Mutations at the interface of a minibinder with an HxlR family regulator

The target is an HxlR family transcriptional regulator from Nocardia.

Target sequence: MEEGTYESLGYCADTDYSARQWDTRADCDVRQILDRIADKWSLLTIALLSGRTMRFTELRREIDGVSQRMLTRTLRHLERDGLVRRTVYPVVPPRVDYELTPLGRSLHHTIQALVDWTETHQREIAAARTAYDEAEAAAV

Starting binder sequence: SKEKVKENIKALEEIIEKLKEVAKKDPENSFRLSLMRAHARHVAVAEDDETRRAQAEKYAKRYKNILENNDFPEELRELIEELIEKLEAFLQ

Structure prediction before any mutation:
Amino acid sequence: MEEGTYESLGYCADTDYSARQWDTRADCDVRQILDRIADKWSLLTIALLSGRTMRFTELRREIDGVSQRMLTRTLRHLERDGLVRRTVYPVVPPRVDYELTPLGRSLHHTIQALVDWTETHQREIAAARTAYDEAEAAAV
Amino acid sequence: SKEKVKENIKALEEIIEKLKEVAKKDPENSFRLSLMRAHARHVAVAEDDETRRAQAEKYAKRYKNILENNDFPEELRELIEELIEKLEAFLQ
Repeated sequence: MEEGTYESLGYCADTDYSARQWDTRADCDVRQILDRIADKWSLLTIALLSGRTMRFTELRREIDGVSQRMLTRTLRHLERDGLVRRTVYPVVPPRVDYELTPLGRSLHHTIQALVDWTETHQREIAAARTAYDEAEAAAV
Repeated sequence: SKEKVKENIKALEEIIEKLKEVAKKDPENSFRLSLMRAHARHVAVAEDDETRRAQAEKYAKRYKNILENNDFPEELRELIEELIEKLEAFLQ
């Protein structure tokens, strides 16, 4: 890595949680977790699994509009991040269960606080948007 | 009693299914409604009455807050009010 091309690329290493670097790196661990809370399929999957262990077909039935391909991808991402555990039981036909890990339950709790905040403040946010838009229009 | 709890669970599941059908007509609210149904389902599948009551109280309060801070089409608002009523039945 040459100094002239990388003076401050904003690396986000596992132990480097600078807010400036955090915002600029797609491969940052912090950024990747924040991408999960921005992803509705992941949020819905985490929400459903917070209540009980579920099979793939149960998850797909409960998540309106999700395709098999997208749910498979979502579960792989969540498993790779250590948020979901996949268990295969040696029966015929094979039974596959999904459940939240303790880390996944911790993240769900944080997501709930964020969702509660947005739902509580929706009217205030809408009012602020309207005031801003009206001020922008008047400046013409 | 146990018979009343079973009746309340059935009623809750029925309103959850009604919400699913109405949500198909309102894509703007689809994600929010899916999340509401997912959490309401936790009440129906709770392992014991103490957990069910705690979850029912939590989600009824949350959904009341949502109604106070958001505008919904009247049809959807009425279903959410019914959902709240069915959740509150577990608190009696």

All structures and binding changes described here are computational predictions rather than measurements.

Against the starting design, which serves as the first lead, mutating Leu35 to Gln in the binder's second helix is predicted to lose on binding. Leu35 grazes the target's Leu44, Ala47 and Val115, and with Gln the complex cannot be modelled reliably. A polar amide probably suits this nonpolar patch poorly.

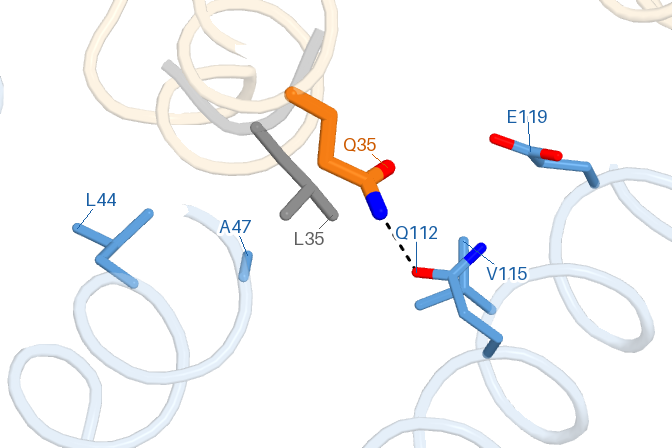
Leu35 to Gln near Leu44, Ala47 and Val115, with the old side chain gray, the new one orange and target residues blue. Only one of the repeated predictions is pictured each time, with dashes for its possible hydrogen bonds; the description keeps to bonds found in a majority of the models.

Between the current lead and a variant with Asn65 to Glu and Asn70 to Asp, the lead is the better predicted binder. Asn65, in the third helix, lies loosely against the target's Glu119 and Thr120, while Asn70, in the following loop, meets its Gln122. The variant has no dependable binding geometry. Two new acids near Glu119 may be repelled, though their effects cannot be separated.

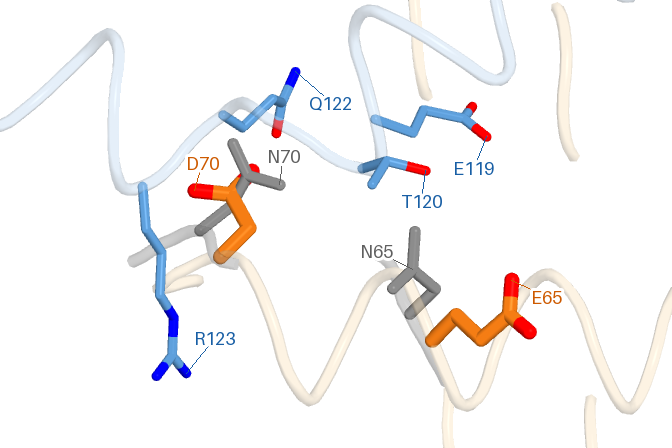
Asn65 to Glu and Asn70 to Asp near the target's Glu119, Thr120, Gln122 and Arg123.

Mutating Glu68 to Ile in the third helix is predicted to leave binding about unchanged, and the lead stays. Both residues hydrogen-bond to the target's Arg123 through their own backbone, which may be why the side chain matters little.

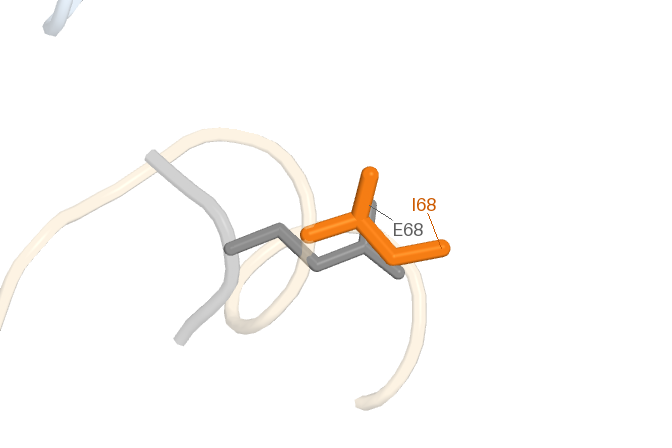
Glu68 to Ile, with no target residue close enough to be drawn.

Against the current lead, a variant with Phe31 to Asp and Asn69 to Lys is predicted to bind less well. Phe31, in the second helix, rests on the target's Lys40, Leu43 and Leu44, whereas Asn69, ending the third, only brushes its Glu119, Thr120, Gln122 and Arg123. The variant cannot be placed with confidence. Trading an aromatic ring for a carboxylate beside two leucines is a plausible cause, but Lys69 may contribute.

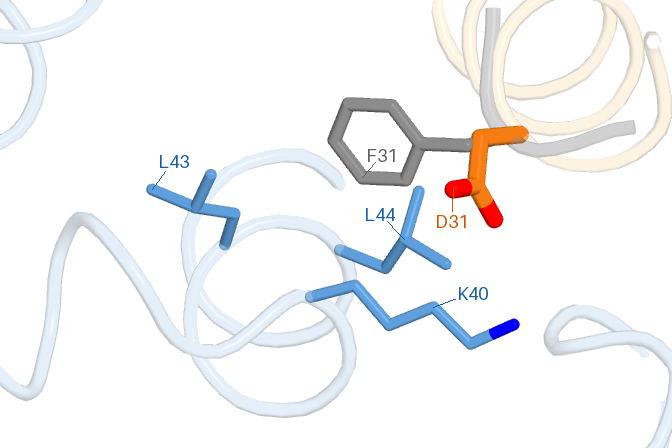
Phe31 to Asp, laid onto the earlier design's pose, beside the target's Lys40, Leu43 and Leu44.

Of the current lead and the Lys58 to Phe variant, the variant is predicted to bind far better, and it becomes the lead. Old and new side chains on the third helix make only glancing contact with the target's Gln112, which does not explain the gain. The ring may act indirectly, since hydrogen bonds appear from the binder's His39 and Asn70 to the target's His108 and Glu119, respectively.

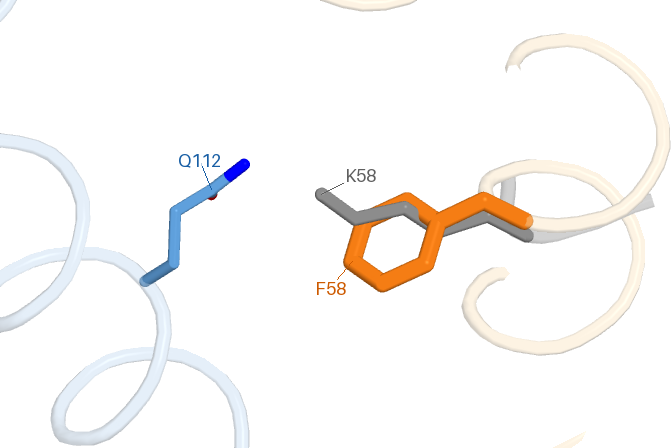
Lys58 to Phe beside the target's Gln112.

Combining Arg32 to Asp with Ala38 to Ser, both in the second helix, is predicted to weaken binding greatly. In the lead, Arg32 forms a salt bridge with the target's Glu119 and Ala38 sits against its Leu48; the variant has no reliable bound arrangement. Charge reversal opposite an acid and a hydroxyl against a leucine could each be responsible.

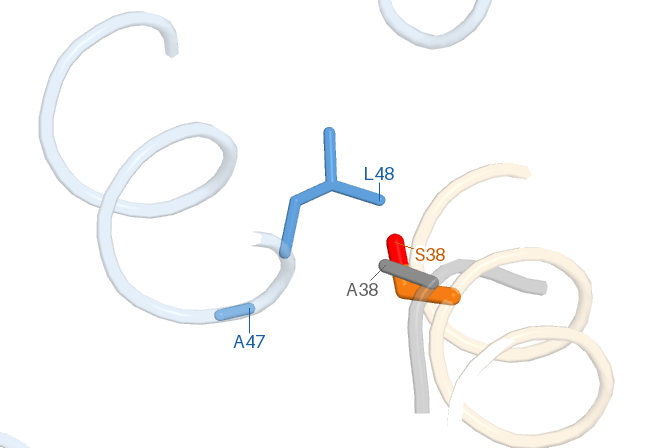
Ala38 to Ser, laid onto the earlier design's pose, near the target's Ala47 and Leu48.

Against the current lead, Gln55 to Arg in the third helix is expected to lose heavily on binding. Gln55 has no lasting target contact, and Arg only skims the target's Ser50. Despite a few new contacts elsewhere, the binder's Arg41 now approaches the like-charged target Arg52, His39 loses Ala47 and His108, and Leu35 loses Val115. Here the long side chain seems to shift the binder without anchoring itself.

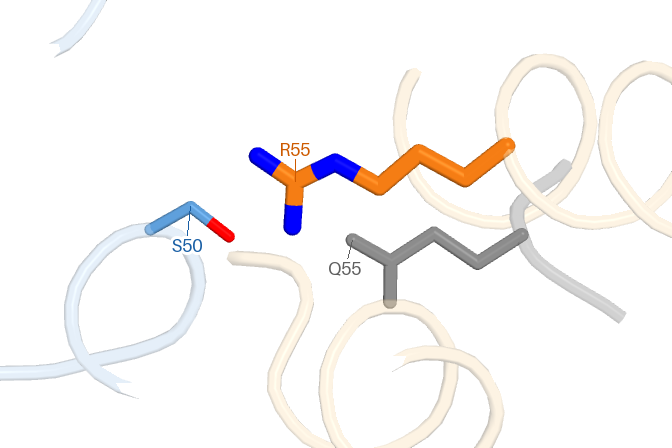
Gln55 to Arg beside the target's Ser50.

Between the current lead and the Ile16 to Arg variant, the better predicted binder is the variant, which is carried forward. Ile16, in the first helix, makes no steady target contact, but Arg reaches the target's Glu62 to form a salt bridge, and the binder's Arg41 settles against Met54 and Glu62. These gains apparently outweigh losing the binder's Arg37 bridge to Asp64 and its Arg62 hydrogen bond to Gln112.

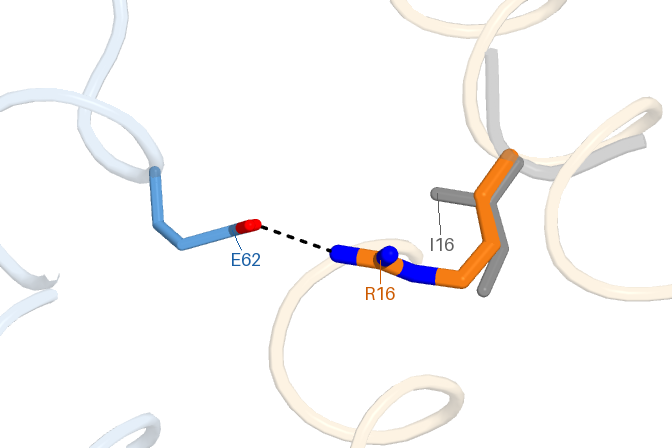
Ile16 to Arg beside the target's Glu62.

Ile66 to Val, in the third helix, together with Asn70 to Gln is predicted to weaken binding sharply. Val still touches the target's Glu119, but Gln70 lacks the hydrogen bond Asn makes to that residue's backbone. The binder's His39 also loses Ala47 and His108, and His42 its bond to Ser50. This end of the interface may demand precise side-chain lengths.

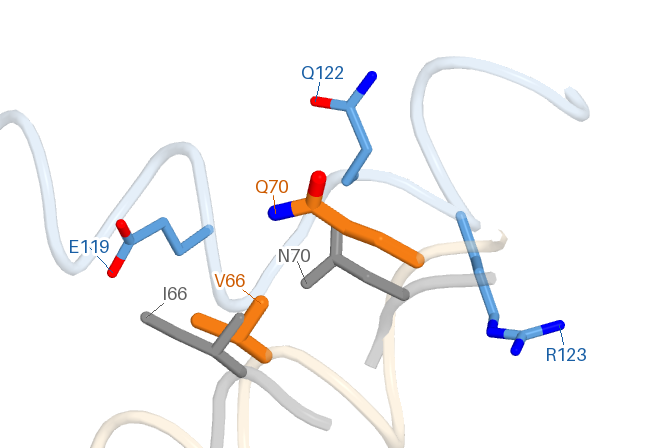
Ile66 to Val and Asn70 to Gln near the target's Glu119, Gln122 and Arg123.

Against the current lead, His42 to Thr with Arg62 to Lys is predicted to win on binding, and both mutations are kept. His42, in the second helix, hydrogen-bonds to the target's Ser50 and the backbone of Ala47 and Gly51, whereas Thr simply rests against Gly51. Lys62, in the third helix, preserves the salt bridge to the target's Asp116, and the binder's Phe58 closes onto Gln112. A smaller residue at 42 may seat the helices better despite making fewer hydrogen bonds.

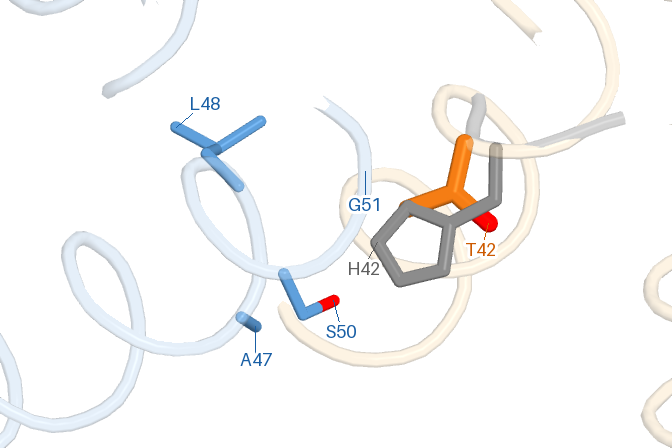
His42 to Thr near the target's Ala47, Leu48, Ser50 and Gly51.

Of the current lead and a variant reverting Lys62 to Arg, neither is predicted to bind better, so Lys stays. Arg keeps the bridge to the target's Asp116, hydrogen-bonds to Gln112 and touches Val115, while the binder's His39 loses His108. Either base serves, suggesting that Thr42 accounts for the preceding gain.

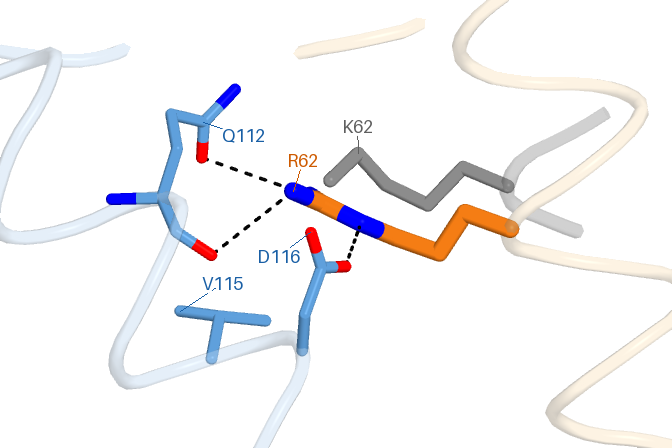
Lys62 to Arg near the target's Gln112, Val115 and Asp116.

Pairing Arg41 to Tyr, in the second helix, with Asn70 to Phe is predicted to weaken binding. Tyr gives up the salt bridge to the target's Glu62 but lies against Leu48, Met54 and Glu62 and hydrogen-bonds to Arg52. Phe70 touches the target's Glu119 and Gln122 but cannot replace the hydrogen bonds from Asn to Glu119, and the binder's His39 and Leu35 lose contacts. Either mutation could carry the cost.

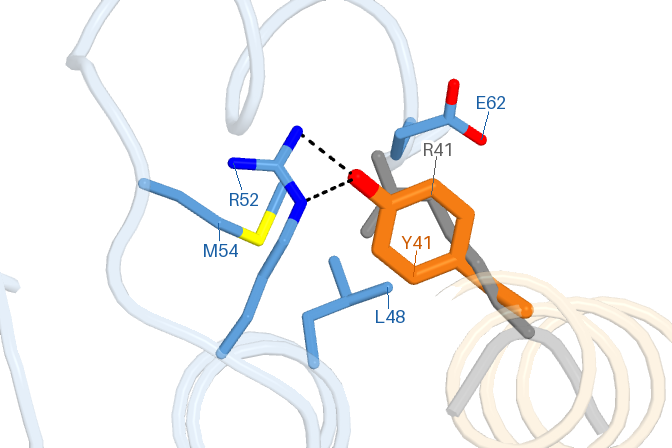
Arg41 to Tyr among the target's Leu48, Arg52, Met54 and Glu62.

Against the current lead, Ile66 to Ala loses on computed binding. Ala still meets the target's Glu119, and the binder's Lys20 and Arg37 gain salt bridges to Asp64, but His39 loses Ala47 and His108, and Tyr59 its hydrogen bond to Gln112. The bulk of Ile probably helps hold the binder in position.

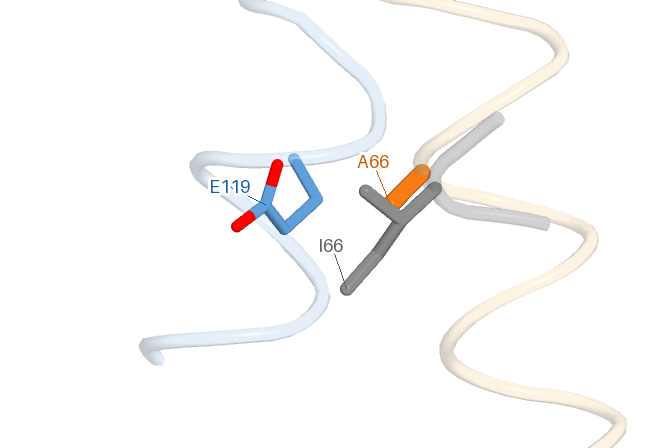
Ile66 to Ala beside the target's Glu119.

Between the current lead and a variant with Gln55 to Arg and Lys62 to Arg, the variant is predicted to bind better and takes the lead. Where Gln made no steady contact, Arg55 now hydrogen-bonds to the backbone of the target's Ser50 and Gly51. Arg62 keeps Asp116 and, like the binder's His39, gains hydrogen bonding to Gln112. Since Arg62 alone made no predicted difference, Arg55 appears to help, perhaps together with it. The earlier loss with Arg55 came with His at 42, so Thr may have freed room at this target loop.

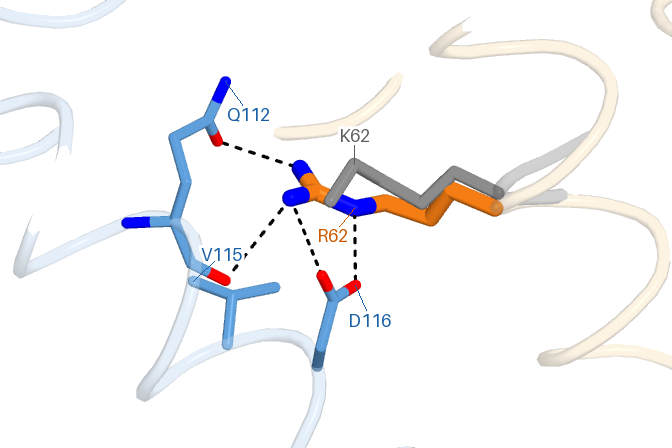
Lys62 to Arg near the target's Gln112, Val115 and Asp116.

Asn70 to Gln on its own is predicted to weaken binding. Gln retains the contacts with the target's Gln122 and Arg123 but loses both hydrogen bonds to Glu119, and the binder's His39 loses His108. One extra methylene probably carries the amide out of position.

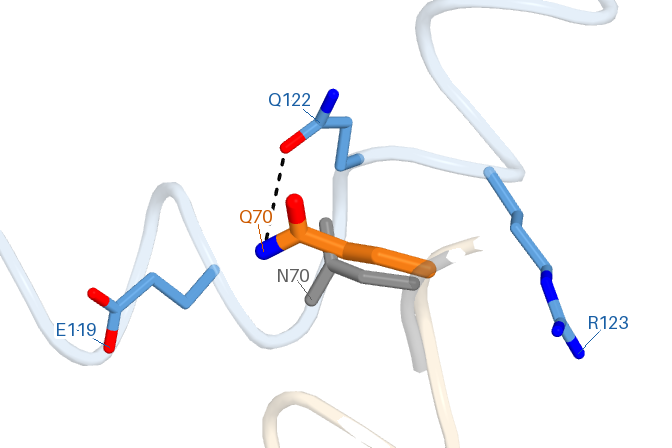
Asn70 to Gln near the target's Glu119, Gln122 and Arg123.

Against the current lead, a variant with Lys20 to Tyr in the first helix and Val45 to Trp in the second is predicted to bind less well. Tyr, like Lys, rests against the target's Asp64. Val45 meets the target's Gly51 and Arg52, while Trp spreads over Leu48, Arg52, Met54 and Glu62, and the binder's His39 loses its bonds to His108 and Gln112. The indole may displace the helix, although neither mutation is tested alone.

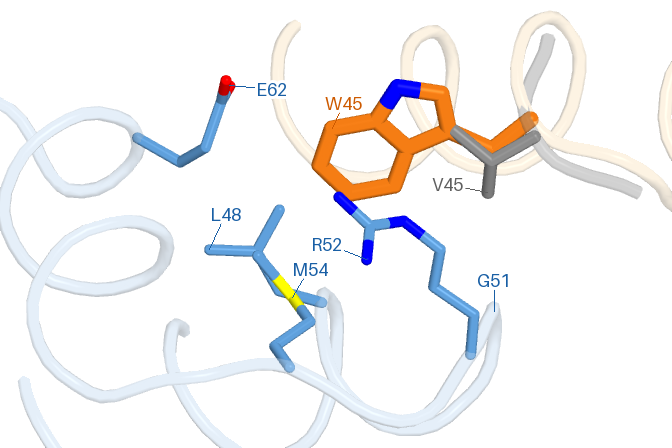
Val45 to Trp among the target's Leu48, Gly51, Arg52, Met54 and Glu62.

Of the current lead and the single Arg41 to Tyr variant, neither is the better predicted binder, and Arg is retained. Tyr again contacts the target's Leu48, Met54 and Glu62, and replaces a like-charge approach to Arg52 with a hydrogen bond. This seems to offset losing the Glu62 salt bridge and the binder's His39 contacts. The tie points to Phe70 as the liability in the earlier pair, though the lead has since changed.

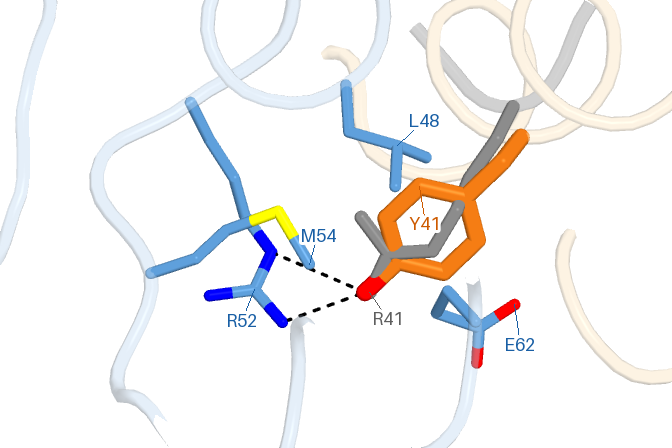
Arg41 to Tyr among the target's Leu48, Arg52, Met54 and Glu62.

The best design overall carries Ile16 to Arg, His42 to Thr, Gln55 to Arg and Lys58 to Phe. Its interface is modelled with confidence, and it is predicted to bind far better than the starting design.

Final binder sequence: SKEKVKENIKALEEIREKLKEVAKKDPENSFRLSLMRAHARTVAVAEDDETRRARAEFYAKRYKNILENNDFPEELRELIEELIEKLEAFLQ

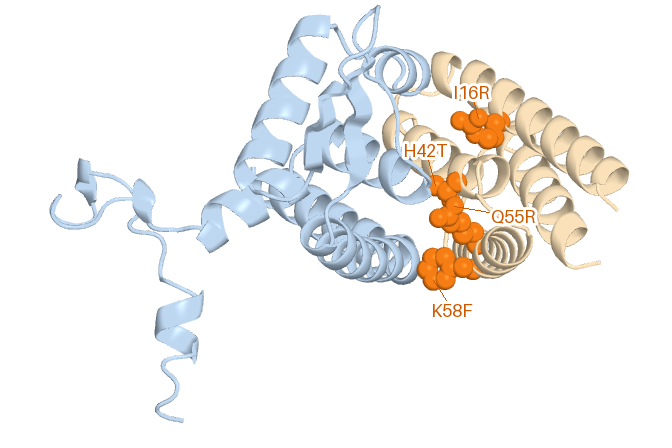
The final complex, with the target pale blue, the binder pale orange and side chains that differ from the start as orange spheres.

The predictions favor a binder that covers the target's Leu43, Leu44, Leu48 and Val115 with nonpolar side chains, here Phe31, Leu35 and Ala38. Around them, they favor bases facing the target's acids: Arg16 toward Glu62, Arg32 toward Glu119, and Arg or Lys at 62 toward Asp116. The binder's Phe58 suits the surface by the target's Gln112, where His39 also hydrogen-bonds. At the target's Ser50 and Gly51, the preferred arrangement is compact Thr42 and Val45, with Arg55 reaching the backbone, an arginine favored only in the later design containing Thr42 and Arg62. Near the target's Glu119, the binder does best with the bulk of Ile66 and the short amide of Asn70, while position 41 accepts Arg or Tyr and position 68 Glu or Ile.

The predictions argue against polar groups on the leucine patch, a smaller residue at 66 and a longer one at 70. On the weaker evidence of paired mutations, they also disfavor acids near the target's Glu119 and a large ring at 45. Additional contacts in one place appear to be worth little when they unseat the rest of the interface.